# Editing a minibinder against sigma-70

The target is RNA polymerase subunit sigma-70 from Eubacteriales, possibly a single domain of it.

Target sequence: MTREQLENYHDIIVRLKDLKTTIVTDSVKGSLDEYPYINHSVTLHGVRRDEKARQEVKLLEQEKDAIDGFIDGIEDVRVRNILDWKYRKGFGWNEIAAHSGRSISAEKEYSRRFFKRNLQK

Starting binder sequence: SREEFREKAASLLAQLAYAERSGASEAEIDELYRQLDDAFAAQGLQDDSFLDRLYDAPGDGLDNLRNIARVLNEAGYDVYVPELQ

Predicted structure:
Amino acid sequence: MTREQLENYHDIIVRLKDLKTTIVTDSVKGSLDEYPYINHSVTLHGVRRDEKARQEVKLLEQEKDAIDGFIDGIEDVRVRNILDWKYRKGFGWNEIAAHSGRSISAEKEYSRRFFKRNLQK
Amino acid sequence: SREEFREKAASLLAQLAYAERSGASEAEIDELYRQLDDAFAAQGLQDDSFLDRLYDAPGDGLDNLRNIARVLNEAGYDVYVPELQ
């Protein structure tokens, strides 16, 4: 697990939401026939985008599950909370400090020590 | 004032260095970092890119304190902390 993978979490969530909306929309079209040429072209494009979207959803869900498993598996509750707030909830350091009841500097240093011992760069 | 910050920062960094070497409790270290954060805020040192440079050291807690002193001195604050030598 790298810091870059953790930093991607929000973009993964946003992309998954977008892809899942596209899949639902395109799958409704697959049952309508009006004109073979127009319907065939629209259906083929929709099916092809739907298949690519489903493949990307699977990949992104695997990446999300890896991040979730990493954070949820951290034994140190303080570090687990900091990483959950920072990377999954998207909090700034002011919000993290407010939730923890500690200072920004204390939480930055505490997480810095964890990253240097436990994350690959 | 700049002189007040210099003296406060040097004192806090020295106290943190002692706390790290003596194995002080997590709570004692957290309180000293809280006071350091207050000193940064009073000096207007709240820019995210500056604060990120302070906490970008590779080593242990003493290495972090050496990095904080280095970054402050590169910024011209003349923070002298012999306990970190």

Every structure and effect reported here comes from a computer prediction, not a measurement.

(1) Q: Is the Y33L/P58Y mutant predicted to bind more strongly than the starting binder, our first parent sequence? A: No, it appears to bind far more weakly. Binder Y33, on helix 2, lies against target S105, A106 and E109, while the binder's loop residue P58 only grazes target R112 and K116. Leucine may cover that patch less well than a ring, but the mutant has no reliable placement, and either edit could be responsible.

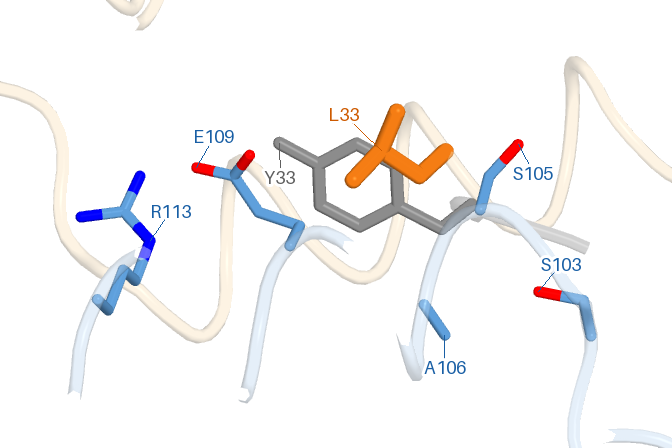
Y33L near target S105, A106 and E109, with the old side chain gray, the new one orange and target residues blue. Throughout, dashed lines are the polar contacts of just the one model drawn; some don't hold up in repeat predictions, and the text doesn't count them.

(2) Q: Is I29E/D30Y positive, negative or null for predicted affinity? A: Negative, most likely. On binder helix 2, D30 forms salt bridges with target R78 and R102, and I29 just reaches target R113. Tyrosine removes the charge that suits those paired arginines. A glutamate next door apparently cannot compensate, though the new contacts are uncertain.

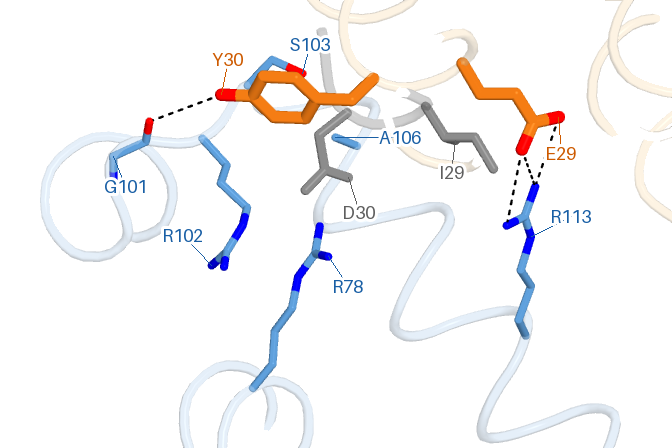
D30Y and I29E, with target R78, R102, A106 and R113.

(3) Q: Is Y55S/A57G modelled as a stronger or weaker binder than the parent sequence? A: Much weaker. Binder Y55, on helix 3, rests on target S105, K108 and E109 and hydrogen bonds to S105. In the following loop, the backbone of A57 bonds to target R112. No dependable complex emerges, plausibly because serine gives up the ring's surface while glycine loosens the loop.

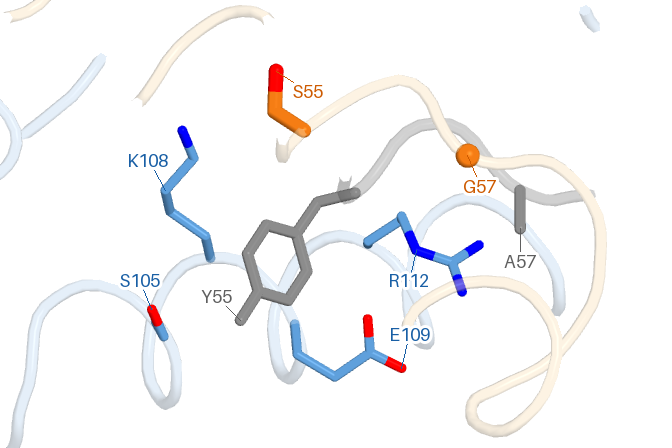
Y55S and A57G beside target S105, K108, E109 and R112.

(4) Q: Is Y33T/N64Q predicted to bind the target more strongly? A: No, it appears weaker. Binder N64, on helix 4, sits against target E109 and R112 and hydrogen bonds to both. Glutamine moves that amide one carbon farther out, and threonine removes the ring at binder position 33. Either could spoil the fit, but the mutant's position is too uncertain to tell.

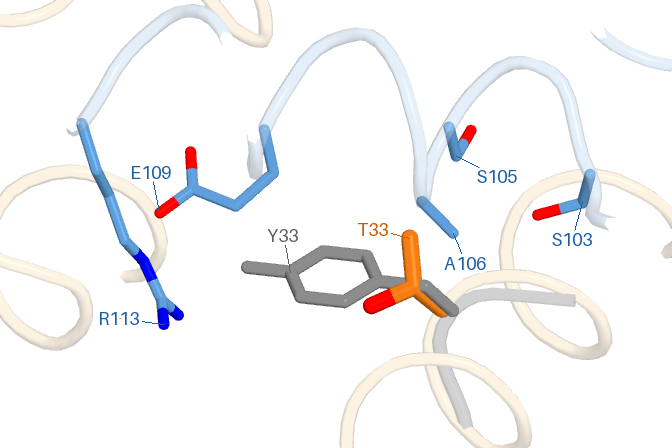
Y33T laid onto the parent sequence's pose, near target S105, A106 and E109.

(5) Q: How does D30F/N64Q rate for predicted affinity: positive, negative or null? A: Strongly negative, most likely. Phenylalanine cannot replace binder D30's salt bridges to target R78 and R102, and the binder's amide at 64 is again lengthened. Disturbing both polar sites may explain why no convincing binding mode appears.

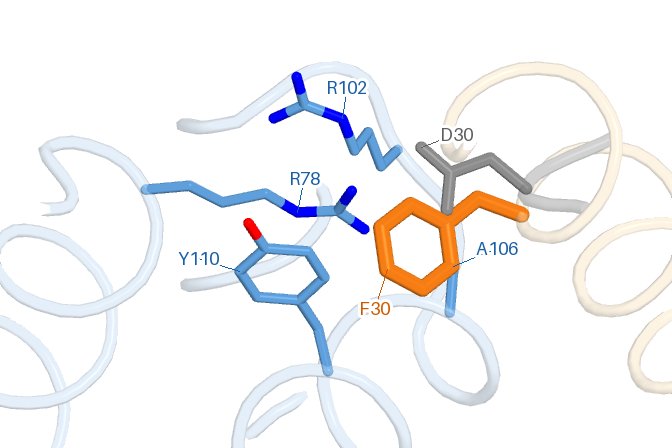
D30F laid onto the parent sequence's pose, with target R78, R102, A106 and Y110.

(6) Q: Is L51F expected to bind more strongly or more weakly than the parent sequence? A: More strongly. Binder L51, on helix 3, only brushes target K108, whereas phenylalanine settles against both I104 and K108. The larger ring probably reaches nonpolar surface on the isoleucine and the lysine's carbon chain. Binder D37 also gains contact with target S103. This mutant becomes the parent sequence.

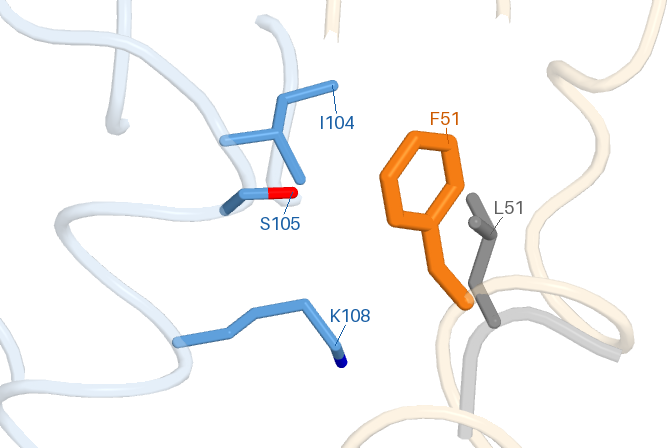
L51F beside target I104, S105 and K108.

(7) Q: Is E20I/G61D predicted to bind more strongly? A: No, it appears far weaker. Binder E20, on helix 1, makes a salt bridge with target R113 that isoleucine cannot keep. Binder G61, on helix 4, skims target E109 and R112, so aspartate there could be repelled by E109. The mutant's geometry is too doubtful to confirm this.

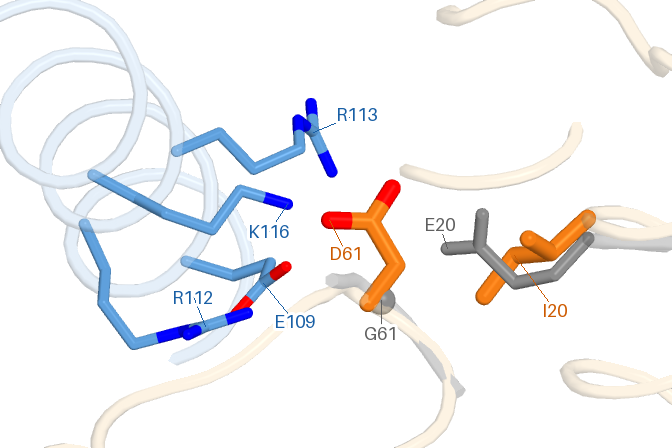
G61D and E20I, with target E109, R112, R113 and K116.

(8) Q: Is E26K/D60E positive, negative or null for computed affinity? A: Very negative, most likely. Binder E26, on helix 2, pairs with target R78 and both touches and hydrogen bonds to Y110. Lysine would put a positive charge beside that arginine. Binder D60 holds target R112 through its backbone, so glutamate might act by reshaping the loop. The new interface is unresolved, as is each edit's share.

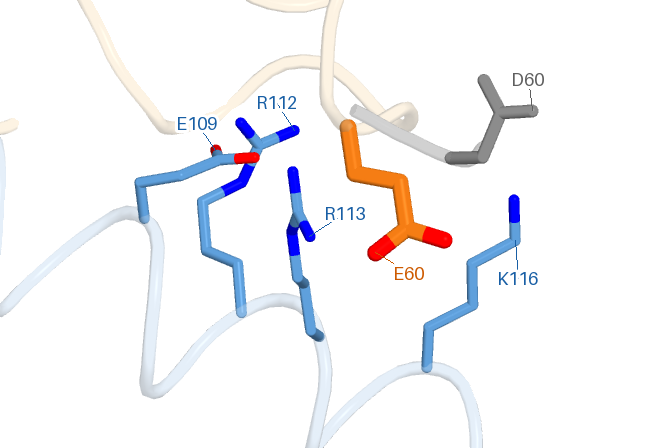
D60E near target E109, R112, R113 and K116.

(9) Q: Is Y55S alone a stronger or weaker predicted binder than the parent sequence? A: Weaker. Where tyrosine covers target S105, K108 and E109, serine keeps no lasting contact, which suggests that this position needs bulk. Binder D52 also loses its salt bridge to target K108, and a new hydrogen bond from binder D48 to target N94 does not appear to make up the loss.

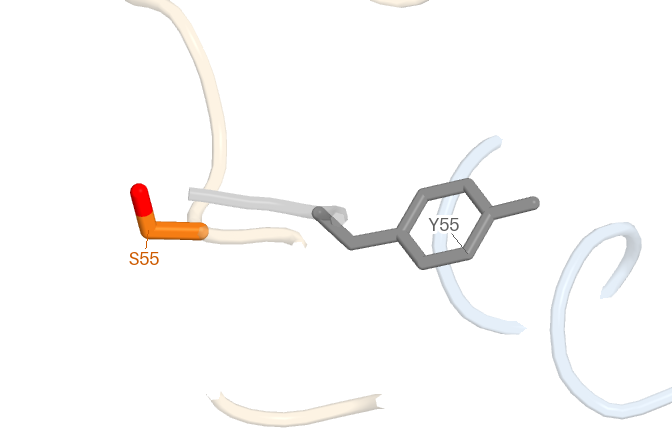
Y55S, with the old binder laid onto the new pose and no target residue close enough to draw.

(10) Q: Is N64F predicted to bind the target more strongly? A: No, it appears to bind much more weakly. In the parent sequence, N64 nestles against target E109 and R112 and hydrogen bonds to E109. The mutant cannot be placed reliably, probably because a bulky ring with no polar group fits poorly among these charged side chains.

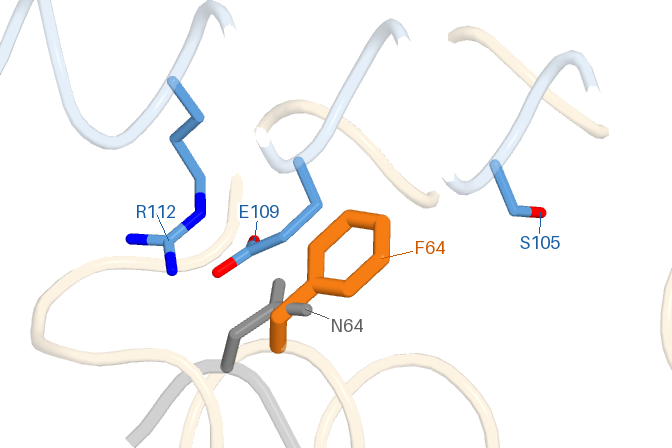
N64F beside target S105, E109 and R112.

(11) Q: Does A57W/D60W rate as positive, negative or null for predicted affinity? A: Strongly negative, most likely. Both binder loop residues hydrogen bond to target R112 through the backbone. Tryptophan has the same backbone atoms, but two such large side chains may crowd or distort the loop. There is no trustworthy complex to check this against.

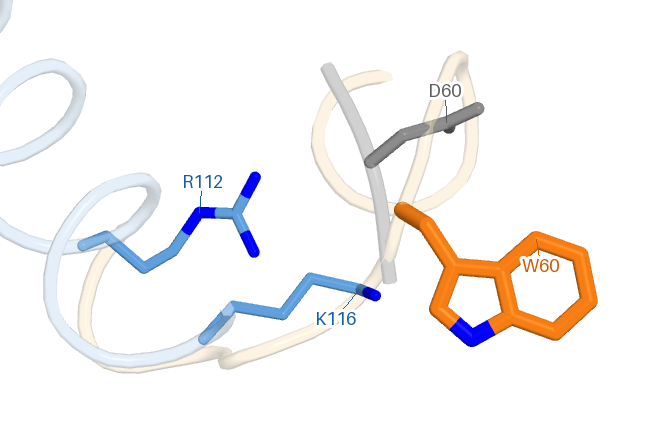
D60W laid onto the parent sequence's pose, near target R112 and K116.

(12) Q: Is D30E modelled as stronger or weaker than the parent sequence? A: Far weaker. Binder D30 bridges target R78 and R102 while touching A106. Glutamate keeps the charge and adds just one carbon, yet the bound arrangement becomes uncertain. This site seems to demand the aspartate's short reach, so matching the charge is not enough.

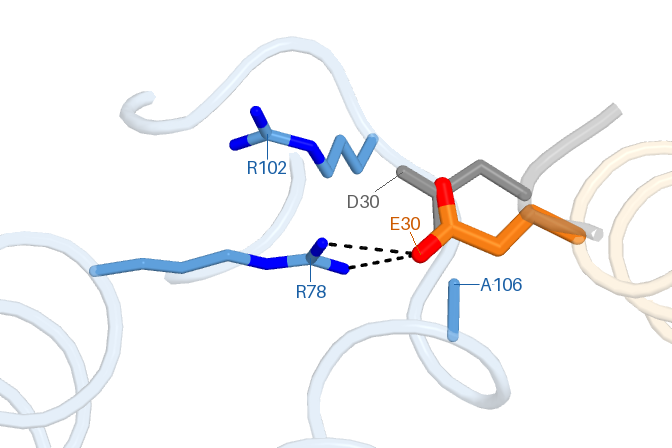
D30E with target R78, R102 and A106.

(13) Q: Is D60S/N64M predicted to bind more strongly? A: No, it appears much weaker. Methionine lacks the amide that binder N64 offers target E109, and serine at 60 may alter how the binder loop presents its backbone to target R112. Neither explanation is certain, because the mutant finds no well-defined position.

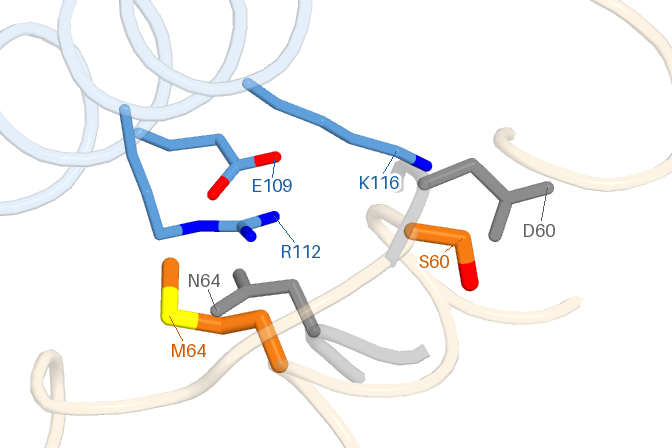
N64M and D60S near target E109, R112 and K116.

(14) Q: Is Y33R/D52E positive, negative or null for expected affinity? A: Very negative, most likely. Arginine replaces the binder ring lying on target S105, A106 and E109 with a flexible, charged chain. On binder helix 3, glutamate lengthens the acid that pairs with target K108. Both charges look compatible with the target, so shape may be the problem, although the new contacts are unclear.

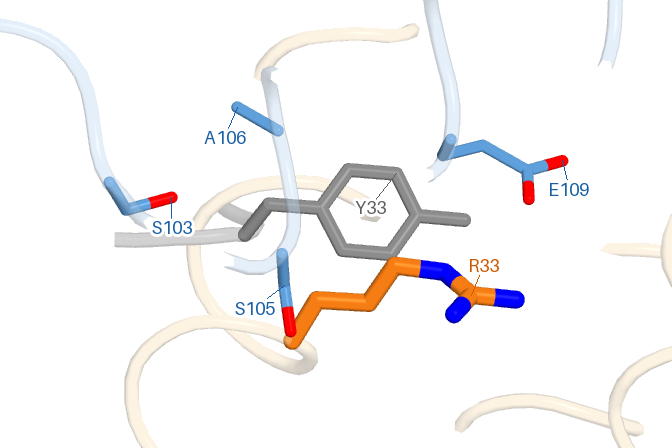
Y33R beside target S103, S105, A106 and E109.

(15) Q: Is Y55F/A57Q a stronger or weaker predicted binder than the parent sequence? A: Much stronger. Binder F55 gives up the hydrogen bond to target S105 but still covers S105, K108 and E109, suggesting that the ring matters more than the hydroxyl. Binder Q57 keeps the backbone bond to target R112, and binder N64 regains a hydrogen bond to that arginine. These modest changes do not fully explain the gain or assign it to one edit. Both edits enter the parent sequence.

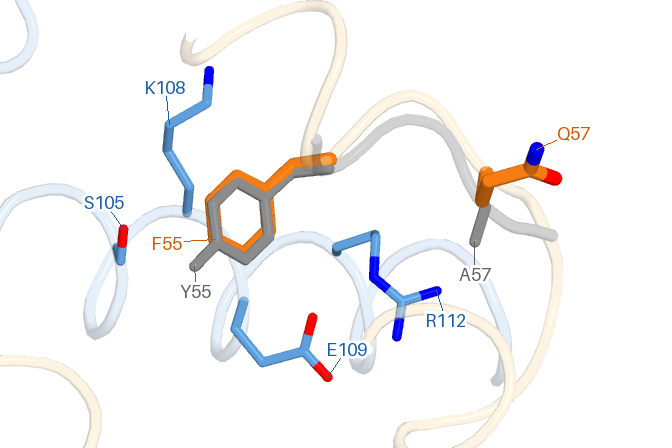
Y55F and A57Q, with target S105, K108, E109 and R112.

(16) Q: Is F51V predicted to bind the target more strongly? A: No, it appears far weaker. Binder F51 touches target I104 and K108, but valine reaches only K108. As leucine also misses I104, spanning both residues looks like the ring's advantage.

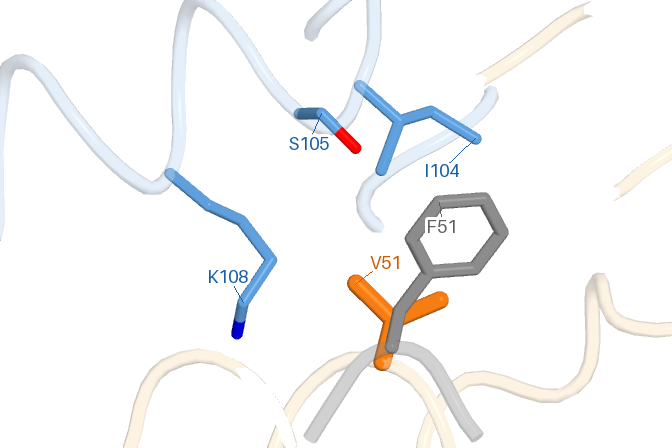
F51V beside target I104, S105 and K108.

(17) Q: How does Q57A/G61S rate for predicted affinity: positive, negative or null? A: Positive, most likely. Back as alanine, binder residue 57 retains its backbone bond to target R112. Where glycine hardly makes contact, binder S61 hydrogen bonds to target E109 and R113, as suits a hydroxyl that can both donate and accept. These bonds may outweigh those lost from binder D37 to target S103 and from binder N64 to target E109, though neither edit is tested alone. Both are carried forward.

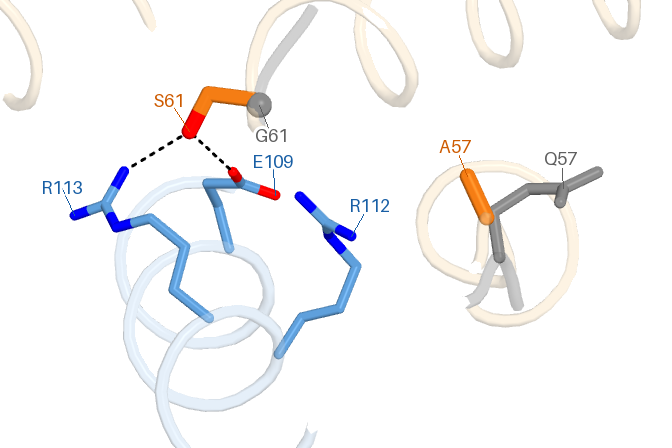
G61S and Q57A near target E109, R112 and R113.

(18) Q: Is D37L/D52L expected to be stronger or weaker than the parent sequence? A: Far weaker. Binder D37, on helix 2, hydrogen bonds to target S105 and the backbone of I104 and S105, while binder D52 pairs with target K108. Leucine side chains can do neither job. The binder adopts a different pose, with L37 against target E109 and L52 against target Y110, suggesting that one or both acids help set its orientation.

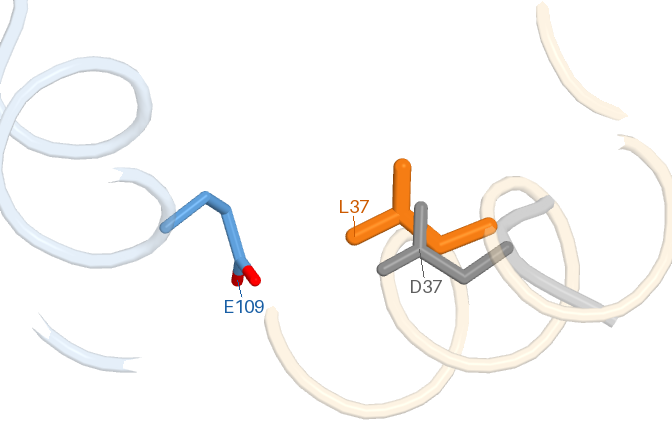
D37L near target E109, with the old binder laid onto the new pose.

The best design is mutant 17, which differs from the start by L51F, Y55F and G61S. Its interface is confidently modelled, and it is predicted to bind far more strongly than the starting binder.

Final sequence: SREEFREKAASLLAQLAYAERSGASEAEIDELYRQLDDAFAAQGLQDDSFFDRLFDAPGDSLDNLRNIARVLNEAGYDVYVPELQ

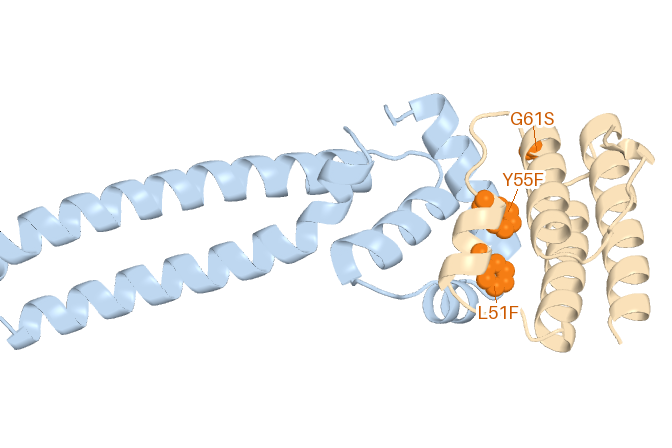
The final complex, with the target pale blue, the binder pale orange and side chains that differ from the start as orange spheres.

So what does this target want? The predictions favor binder acids facing its basic residues: E20 for target R113, E26 for R78, D30 for R78 and R102, and D52 for K108. Aspartate is specifically preferred at binder position 30, and D37 supplies hydrogen bonds around target I104 and S105.

They also favor aromatic rings at binder positions 33, 51 and 55, covering the target helix from I104 to E109. Near target E109, R112 and R113, they favor compact polar residues, binder S61 and N64, alongside a loop that offers R112 the backbone of residues 57, 59 and 60.

Single edits argue against shrinking the binder's rings at 51 or 55, lengthening D30, or putting a ring at 64. Paired edits, less decisively, warn against replacing Y33, removing or reversing the interface acids, placing an acid at 61, or loading the loop with tryptophans.